Side-chain replacements in a nanobody directed at a PIN domain protein

A protein surface that mixes positive and negative charges poses a problem of placement: a group that complements one residue may repel its neighbor. The site considered here, on a PIN domain-containing protein from Halobacteriaceae, was largely helical and combined arginines and carboxylates with aromatic side chains. The binder was a nanobody (VHH) of 114 residues.

Target sequence: MVRAVVDANVLFADRSRRDAFHDRASESMDAVDQGDLPLVHVLSQNLMEALASIQKNTTWGRAVETFQYLEDSKNIELVHPTESDQADGQVIFIRERNLELADAVTAAYMNRVGIEYVYSFDDDFDRFDTITRLSTADNPYA

Starting nanobody: QVQLVESGGGLVQVGGSLRLSCVVSGSTFEKSLLGWYRQAPGKRREMVADIVSLGFTDYAGSVKGRFTISRDNAKKTSYLQMNNVKPEDTGVYYCRLSYGRPYWGQGTQVTVSS

Computed backbone of the complex, before any changes:
């Protein structure tokens, strides 16, 4: 099964016309909607971050609609890191200067489940040999 | 294909009332966020009101207490009831629907005259 992770900044930028990455994020999320990309995993911490940012920068209703859409999509899987992902993420976090804890847990999750690709505008993932960051709507398995 | 058709715009006197309608086709209307936005000449398009699938609403401060958004899921229609209108309410009003992707109507002109 071909899979990828989508980072919070893609979800947020898709919903914010003023975001510098809006056009690229929208292209990626359109490709998800059309079934042209791998099954996309959204980790619960990235979902929480994205929805909080949408609510703060737009309306609560926009955040609710976003959540309901993501939950209903057959091309998106909402997932939770395990306790071991959290523990491994904490080790990564204290060893990787300026990496956010949520990104460290994402990396730990990806390593555990064997997912190589993350859609993200954040180059912090580039530090990991096991992770390939995609900043465009490319399907790496096509 | 999703289509949004506004109606009900026009000329209204200060203090008067006007009801805008937006009929939607080709969508999962009942799960969608519905909204009304407006744009005055030379200004950015701004949110006026939105209503989630469960019926909770939000309003711009400038229209709160005067405007009411509502939805009729059976008719796939969004309404904006505009009461006690003011000159600053003049502009093009756009209906918006989103579920994953946003869709916009072509807009309907509202002109408040004294």
């Amino acid at each position: 099964m071909v899979r990828a992770v989508v980072d919070a900044n893609v979800l947020f930028a898709d919903r914010s016309r003023r975001d510098a990455f809006h056009d690229r994020a929208s292209e990626s999320m359109d490709a998800v909607d059309q079934g042209d990309l791998p099954l996309v995993h959204v980790l619960s911490q990235n979902l929480m971050e994205a929805l909080a940012s949408i609510q703060k920068n737009t309306t609560w209703g926009r955040a609710v609609e976003t959540f309901q859409y993501l939950e209903d999509s057959k091309n998106i899987e909402l997932v939770h890191p395990t306790e071991s992902d959290q523990a491994d993420g904490q080790v990564i976090f204290i060893r990787e200067r300026n990496l956010e804890l949520a990104d460290a847990v994402t990396a730990a999750y990806m390593n555990r489940v064997g997912i190589e690709y993350v859609y993200s505008f954040d180059d912090d993932f580039d530090r990991f040999d096991t992770i390939t960051r995609l900043s465009t709507a490319d399907n790496p398995y096509a | 294909q999703v289509q949004l058709v506004e109606s009900g715009g026009g000329l209204v006197q200060v203090g008067g009332s006007l009801r805008l309608s937006c009929v939607v086709s080709g969508s999962t209307f009942e799960k969608s966020l519905l909204g009304w936005y407006r744009q005055a000449p030379g200004k950015r398009r701004e949110m006026v009101a939105d209503i989630v699938s469960l019926g909770f609403t939000d309003y711009a401060g400038s229209v709160k207490g005067r405007f009411t958004i509502s939805r009729d899921n059976a008719k796939k229609t969004s309404y904006l009831q505009m009461n006690n209108v003011k000159p600053e309410d003049t502009g093009v009003y756009y209906c918006r629907l989103s579920y994953g992707r946003p869709y916009w109507g072509q807009g309907t002109q509202v002109t408040v005259s004294s």

All structures, and all gains, losses and ties in binding, were computational estimates rather than measurements. Residues were numbered sequentially along each chain, without an antibody numbering scheme. Each variant was made from, and compared with, the reference, meaning the leading design at that point.

1. Tyr99Trp altered a CDR3 residue that lay against the target's Tyr69 and Asp72 and formed a hydrogen bond to Asp72. So edited, the nanobody was predicted to bind more strongly, and the variant became the reference. Tryptophan gave up the hydrogen bond but kept both neighbors and also reached the target's Gln68. Its broader ring may have covered the helix better in this setting.

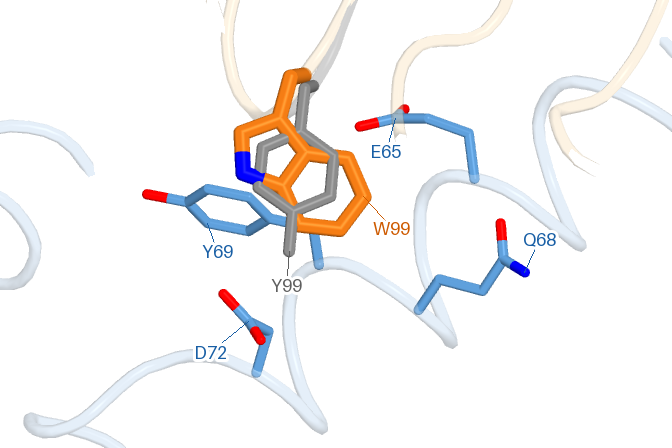
Tyr99Trp beside target Glu65, Gln68, Tyr69 and Asp72, with the old side chain in gray, the new one in orange and target residues in blue. In every panel, a dashed line is a polar contact in that particular model; the text counts only contacts that most of the models share.

2. Glu30Ser removed a negative charge from CDR1, at a position with no lasting contact with the target. According to the model, the replacement probably left affinity about the same, and it was not kept. Serine also found no partner, which suggested that this side chain lay outside the working interface.

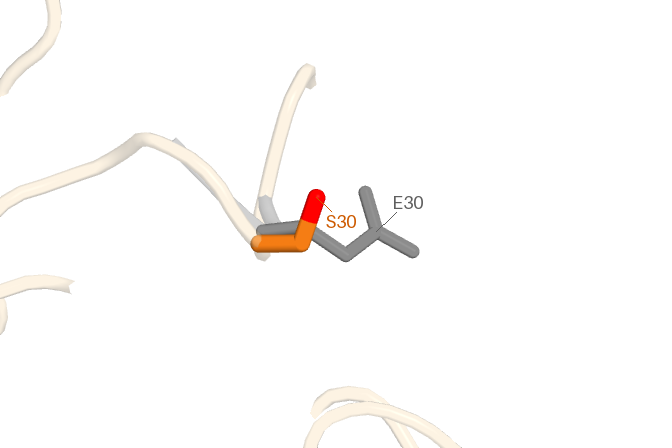
Glu30Ser, with no target residue near enough to be drawn.

3. Val52Tyr enlarged a CDR2 residue that rested against the target's Trp60, Gly61 and Val64. With tyrosine introduced, predicted binding weakened greatly, and the reference stood. The variant could not be placed reliably on the target. Glycine lets a partner approach the helix backbone closely, and a space that suited valine probably could not hold a phenol ring.

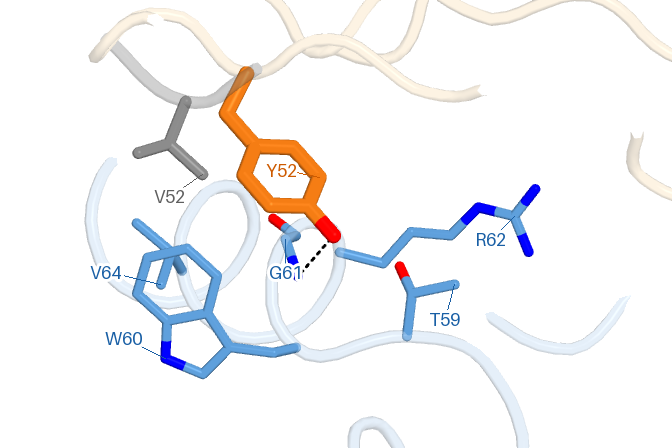
Val52Tyr with target Thr59, Trp60, Gly61, Arg62 and Val64.

4. Leu33Gly deleted a CDR1 side chain that touched the target's Gly61, Arg62 and Glu65. The computed verdict was much poorer binding, and leucine was retained. No dependable arrangement of the complex emerged. Even charged residues offer methylene groups for nonpolar contact, and glycine probably left these uncovered while also loosening the nanobody's backbone.

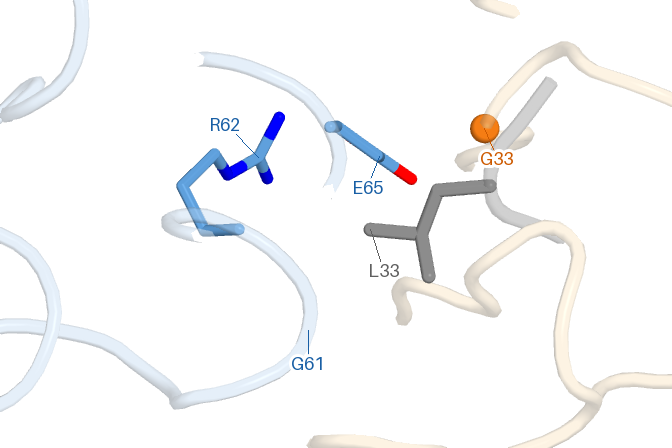
Leu33Gly with target Gly61, Arg62 and Glu65.

5. Trp99Asp put a small acid in place of the CDR3 ring lying across the target's Gln68, Tyr69 and Asp72. The predicted effect on binding was severely detrimental, so tryptophan stayed. The model gave no trustworthy binding geometry. Loss of the aromatic surface and repulsion from the target's Asp72 were both plausible causes, which this variant could not separate.

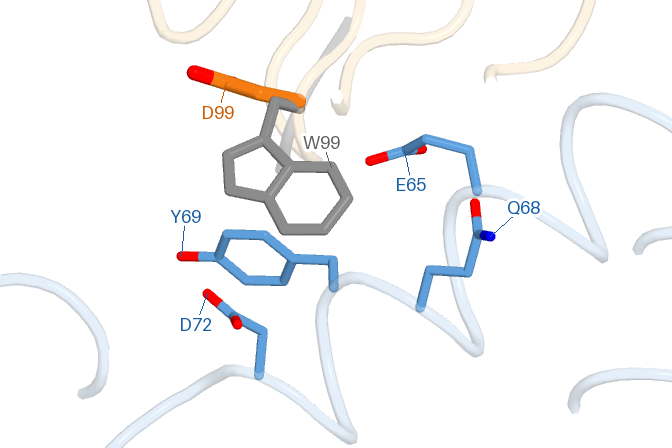
Trp99Asp, laid onto the earlier design's pose, with target Glu65, Gln68, Tyr69 and Asp72.

6. Pro102Asp added a carboxylate to CDR3, where proline had made no steady contact with the target. The complex was predicted to form more readily, and this variant became the reference. Aspartate formed salt bridges with the target's Arg15 and Arg62. Nearby contacts shifted, with Arg62 exchanging a hydrogen bond to the nanobody's Tyr37 for one to its Ser98. Pairing the arginines with an opposite charge was the likeliest source of the gain.

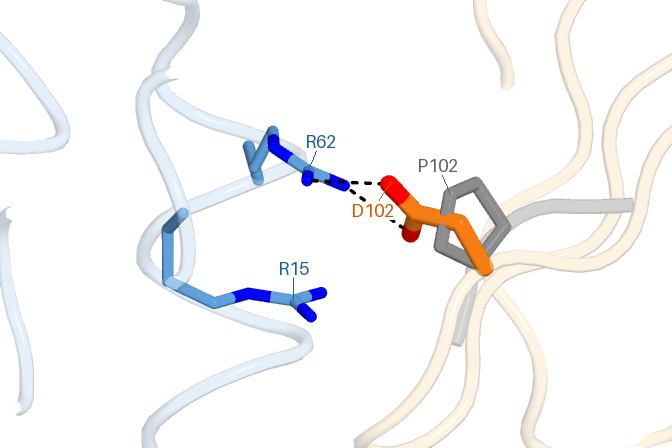
Pro102Asp with target Arg15 and Arg62.

7. Arg96Leu removed a CDR3 positive charge that sat close to the target's Arg62. The edited nanobody was expected to bind more strongly, and it became the reference, now carrying Trp99, Asp102 and Leu96. Leucine only grazed Arg62, while the nanobody's Ser98 gained hydrogen bonds to the target's Arg15 and Glu65. The benefit probably owed more to relief of repulsion than to any contact made by leucine itself.

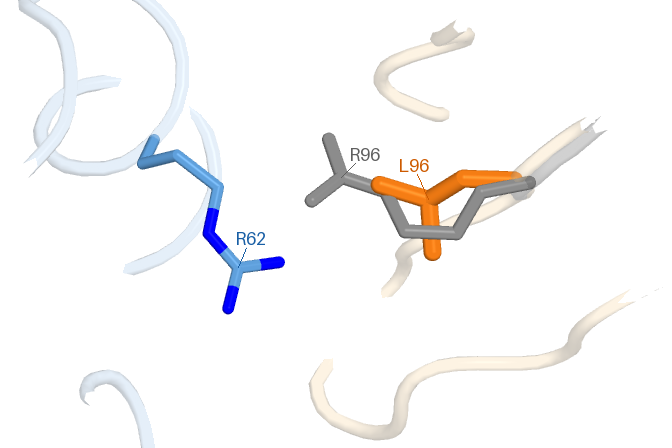
Arg96Leu with target Arg62.

8. Phe56Met substituted a flexible thioether for the CDR2 ring that leaned on the target's Trp60. By the model's estimate, affinity was probably little altered, and phenylalanine was retained. Methionine met the same tryptophan, suggesting that the contact did not depend on pairing aromatic rings.

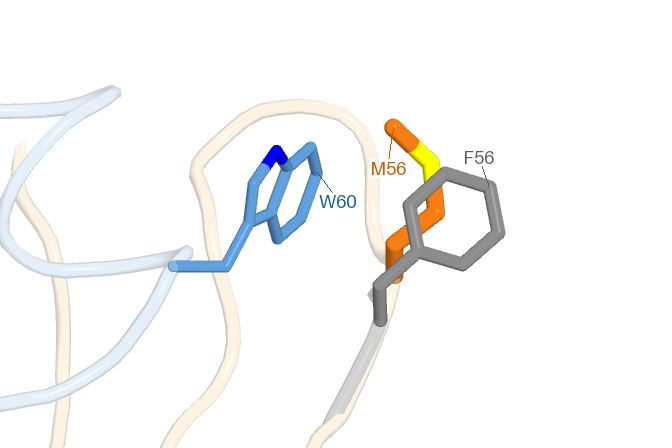
Phe56Met with target Trp60.

9. Asp50Ser shortened and neutralized a CDR2 residue that both touched the target's Thr59 and was hydrogen-bonded to it. Once serine was introduced, predicted binding fell steeply, and the reference was unchanged. Serine made no persistent contact with the target. Although its hydroxyl could form hydrogen bonds in principle, it apparently lacked the reach or the charge needed here.

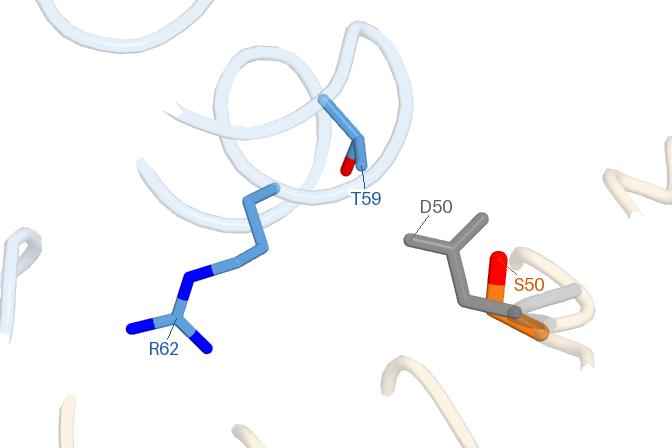
Asp50Ser with target Thr59 and Arg62.

10. Trp99Tyr restored the original CDR3 residue in place of the indole contacting the target's Gln68, Tyr69 and Asp72. The modelled verdict was that binding held steady, and tryptophan remained. Tyrosine recovered its hydrogen bond to Asp72 and now reached Gln68 as well. The earlier advantage of tryptophan thus seemed to depend on its surroundings: with Leu96 and Asp102 present, either ring served.

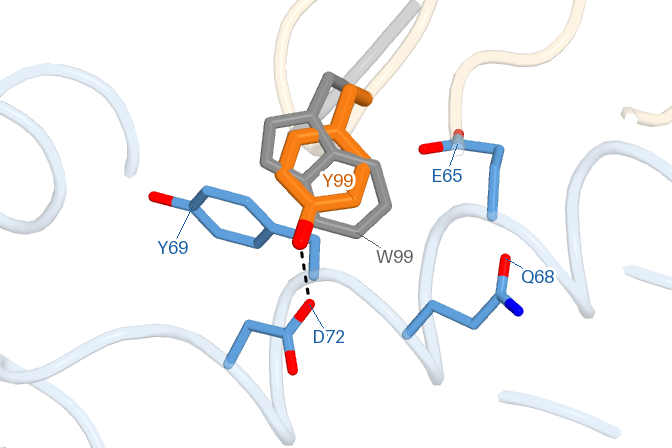
Trp99Tyr with target Glu65, Gln68, Tyr69 and Asp72.

11. Leu96Trp brought a bulky ring to the CDR3 position that only brushed the target's Arg62. The computed effect on binding was detrimental, and leucine was kept. Tryptophan made scarcely any contact with Arg62 either, so the contacts did not explain the loss. Crowding of neighboring nanobody residues was one possibility.

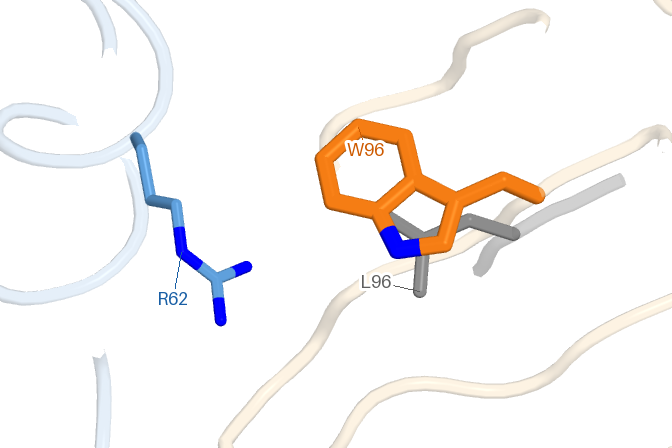
Leu96Trp with target Arg62.

12. Phe56Leu placed a branched aliphatic group where the CDR2 ring met the target's Trp60. The complex was expected to form about as readily as before, and the replacement was not adopted. Leucine preserved the contact with Trp60. Together with the methionine variant, this implied that a fairly large nonpolar side chain sufficed, whatever its exact shape.

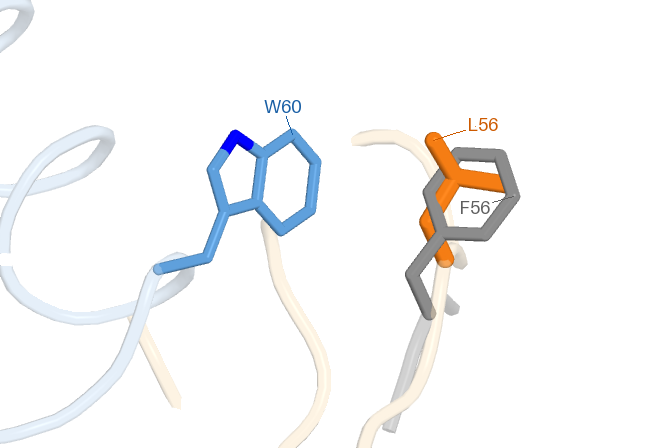
Phe56Leu with target Trp60.

13. Arg101Tyr replaced a CDR3 residue that formed salt bridges with the target's Asp14 and Asp30 and a hydrogen bond to the backbone of Ser26. The arginine also lay along the target's Met29, Asp30 and Asp33, close to the like charge of Arg15. With this replacement the nanobody was predicted to bind less strongly, so arginine stayed. Tyrosine made only glancing contact with Arg15 and Asp30. The lost attractions evidently outweighed any relief of repulsion.

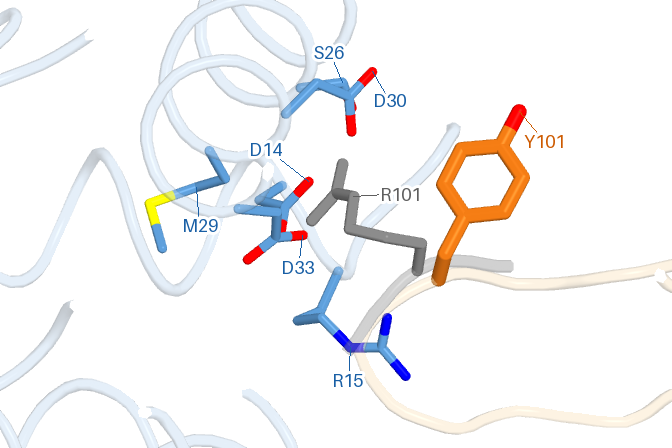
Arg101Tyr with target Asp14, Arg15, Ser26, Met29, Asp30 and Asp33.

14. Ser98Ile exchanged a CDR3 hydroxyl for a branched hydrocarbon; serine had touched the target's Glu65 and formed hydrogen bonds to it and to Arg15. In the model, the replacement probably lowered affinity, and it was set aside. Isoleucine lay against Arg62 and Glu65 without those bonds, and the backbone of the nanobody's Gly100 lost its hydrogen bond to Arg15. Either the missing polar contacts or the added bulk could have been responsible.

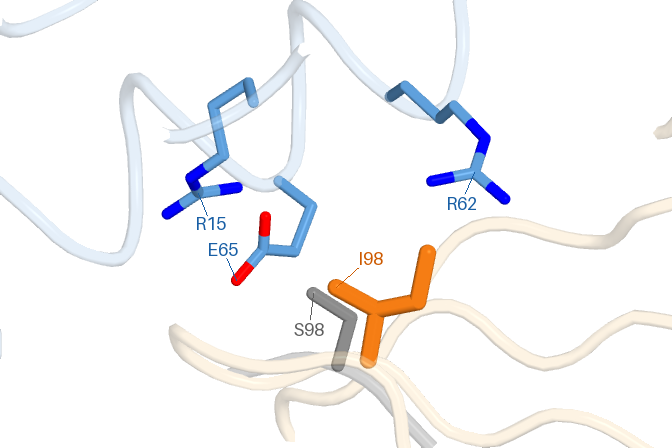
Ser98Ile with target Arg15, Arg62 and Glu65.

15. Ser98Val introduced a smaller branched side chain for the same serine, which bridged the target's Arg15 and Glu65. With valine in place, predicted binding stayed about the same, and serine was retained. Valine touched Glu65 and gave up the same hydrogen bonds as isoleucine, while in both variants the nanobody's Tyr37 and Ser53 bonded to the target's Arg62 and Gln68, respectively. The lost bonds therefore appeared replaceable, and isoleucine's extra bulk near Arg62 better explained its penalty.

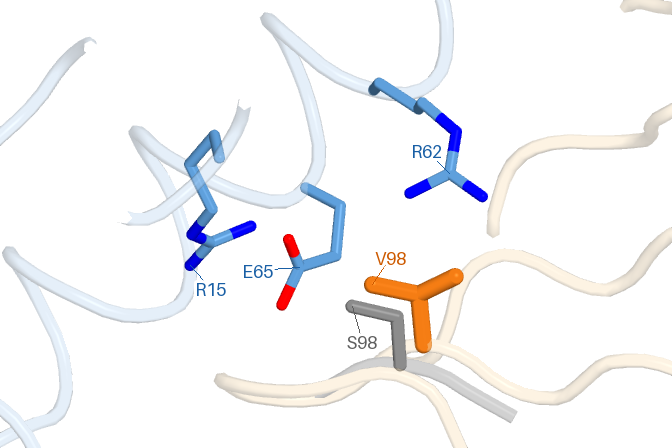
Ser98Val with target Arg15, Arg62 and Glu65.

16. Asp50Leu installed a nonpolar group of similar size in place of the CDR2 carboxylate bonded to the target's Thr59. The computed verdict was far weaker binding, and aspartate was kept. Leucine still touched Thr59 but could not form the hydrogen bond. Since neither serine nor leucine substituted for aspartate, the position seemed to need a well-placed acceptor, perhaps helped by a negative charge in the vicinity of the target's Arg62.

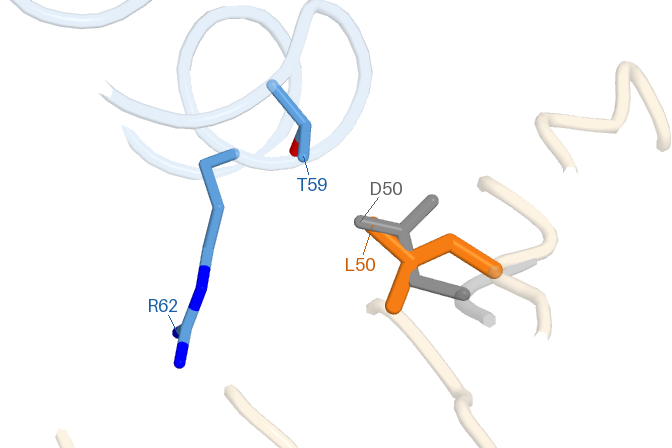
Asp50Leu with target Thr59 and Arg62.

The best design overall was the reference established by variant 7, Arg96Leu/Tyr99Trp/Pro102Asp. It was predicted to bind far better than the starting nanobody, and its interface was modelled with confidence.

Final sequence: QVQLVESGGGLVQVGGSLRLSCVVSGSTFEKSLLGWYRQAPGKRREMVADIVSLGFTDYAGSVKGRFTISRDNAKKTSYLQMNNVKPEDTGVYYCLLSWGRDYWGQGTQVTVSS

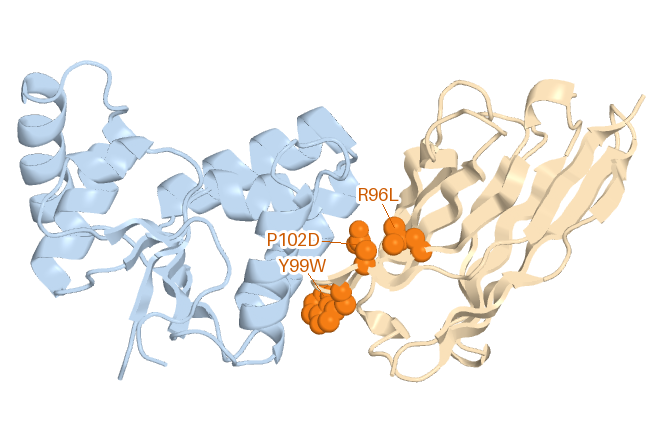
The whole final complex, with the target in pale blue, the nanobody in pale orange and the side chains that differ from the start as orange spheres.

The predictions favored, first, charges matched to their local partners. Nanobody position 102 did well with an acid facing the target's Arg15 and Arg62, and position 101 with an arginine reaching the target's Asp14 and Asp30. Position 96, beside the target's Arg62, preferred an uncharged side chain of moderate size, and position 50 needed its aspartate against the target's Thr59.

They also favored closely fitted nonpolar contacts: the nanobody's Leu33 and Val52 around the target's Gly61, and an aromatic residue at position 99 across the target's Gln68, Tyr69 and Asp72. Nanobody position 56 accepted phenylalanine, methionine or leucine, position 98 accepted serine or valine, and position 30 was indifferent to the one replacement tried. The features to avoid in the nanobody were a positive charge at 96, an acid at 99, excess bulk at 52, 96 or 98, and the loss of Leu33, Asp50 or Arg101.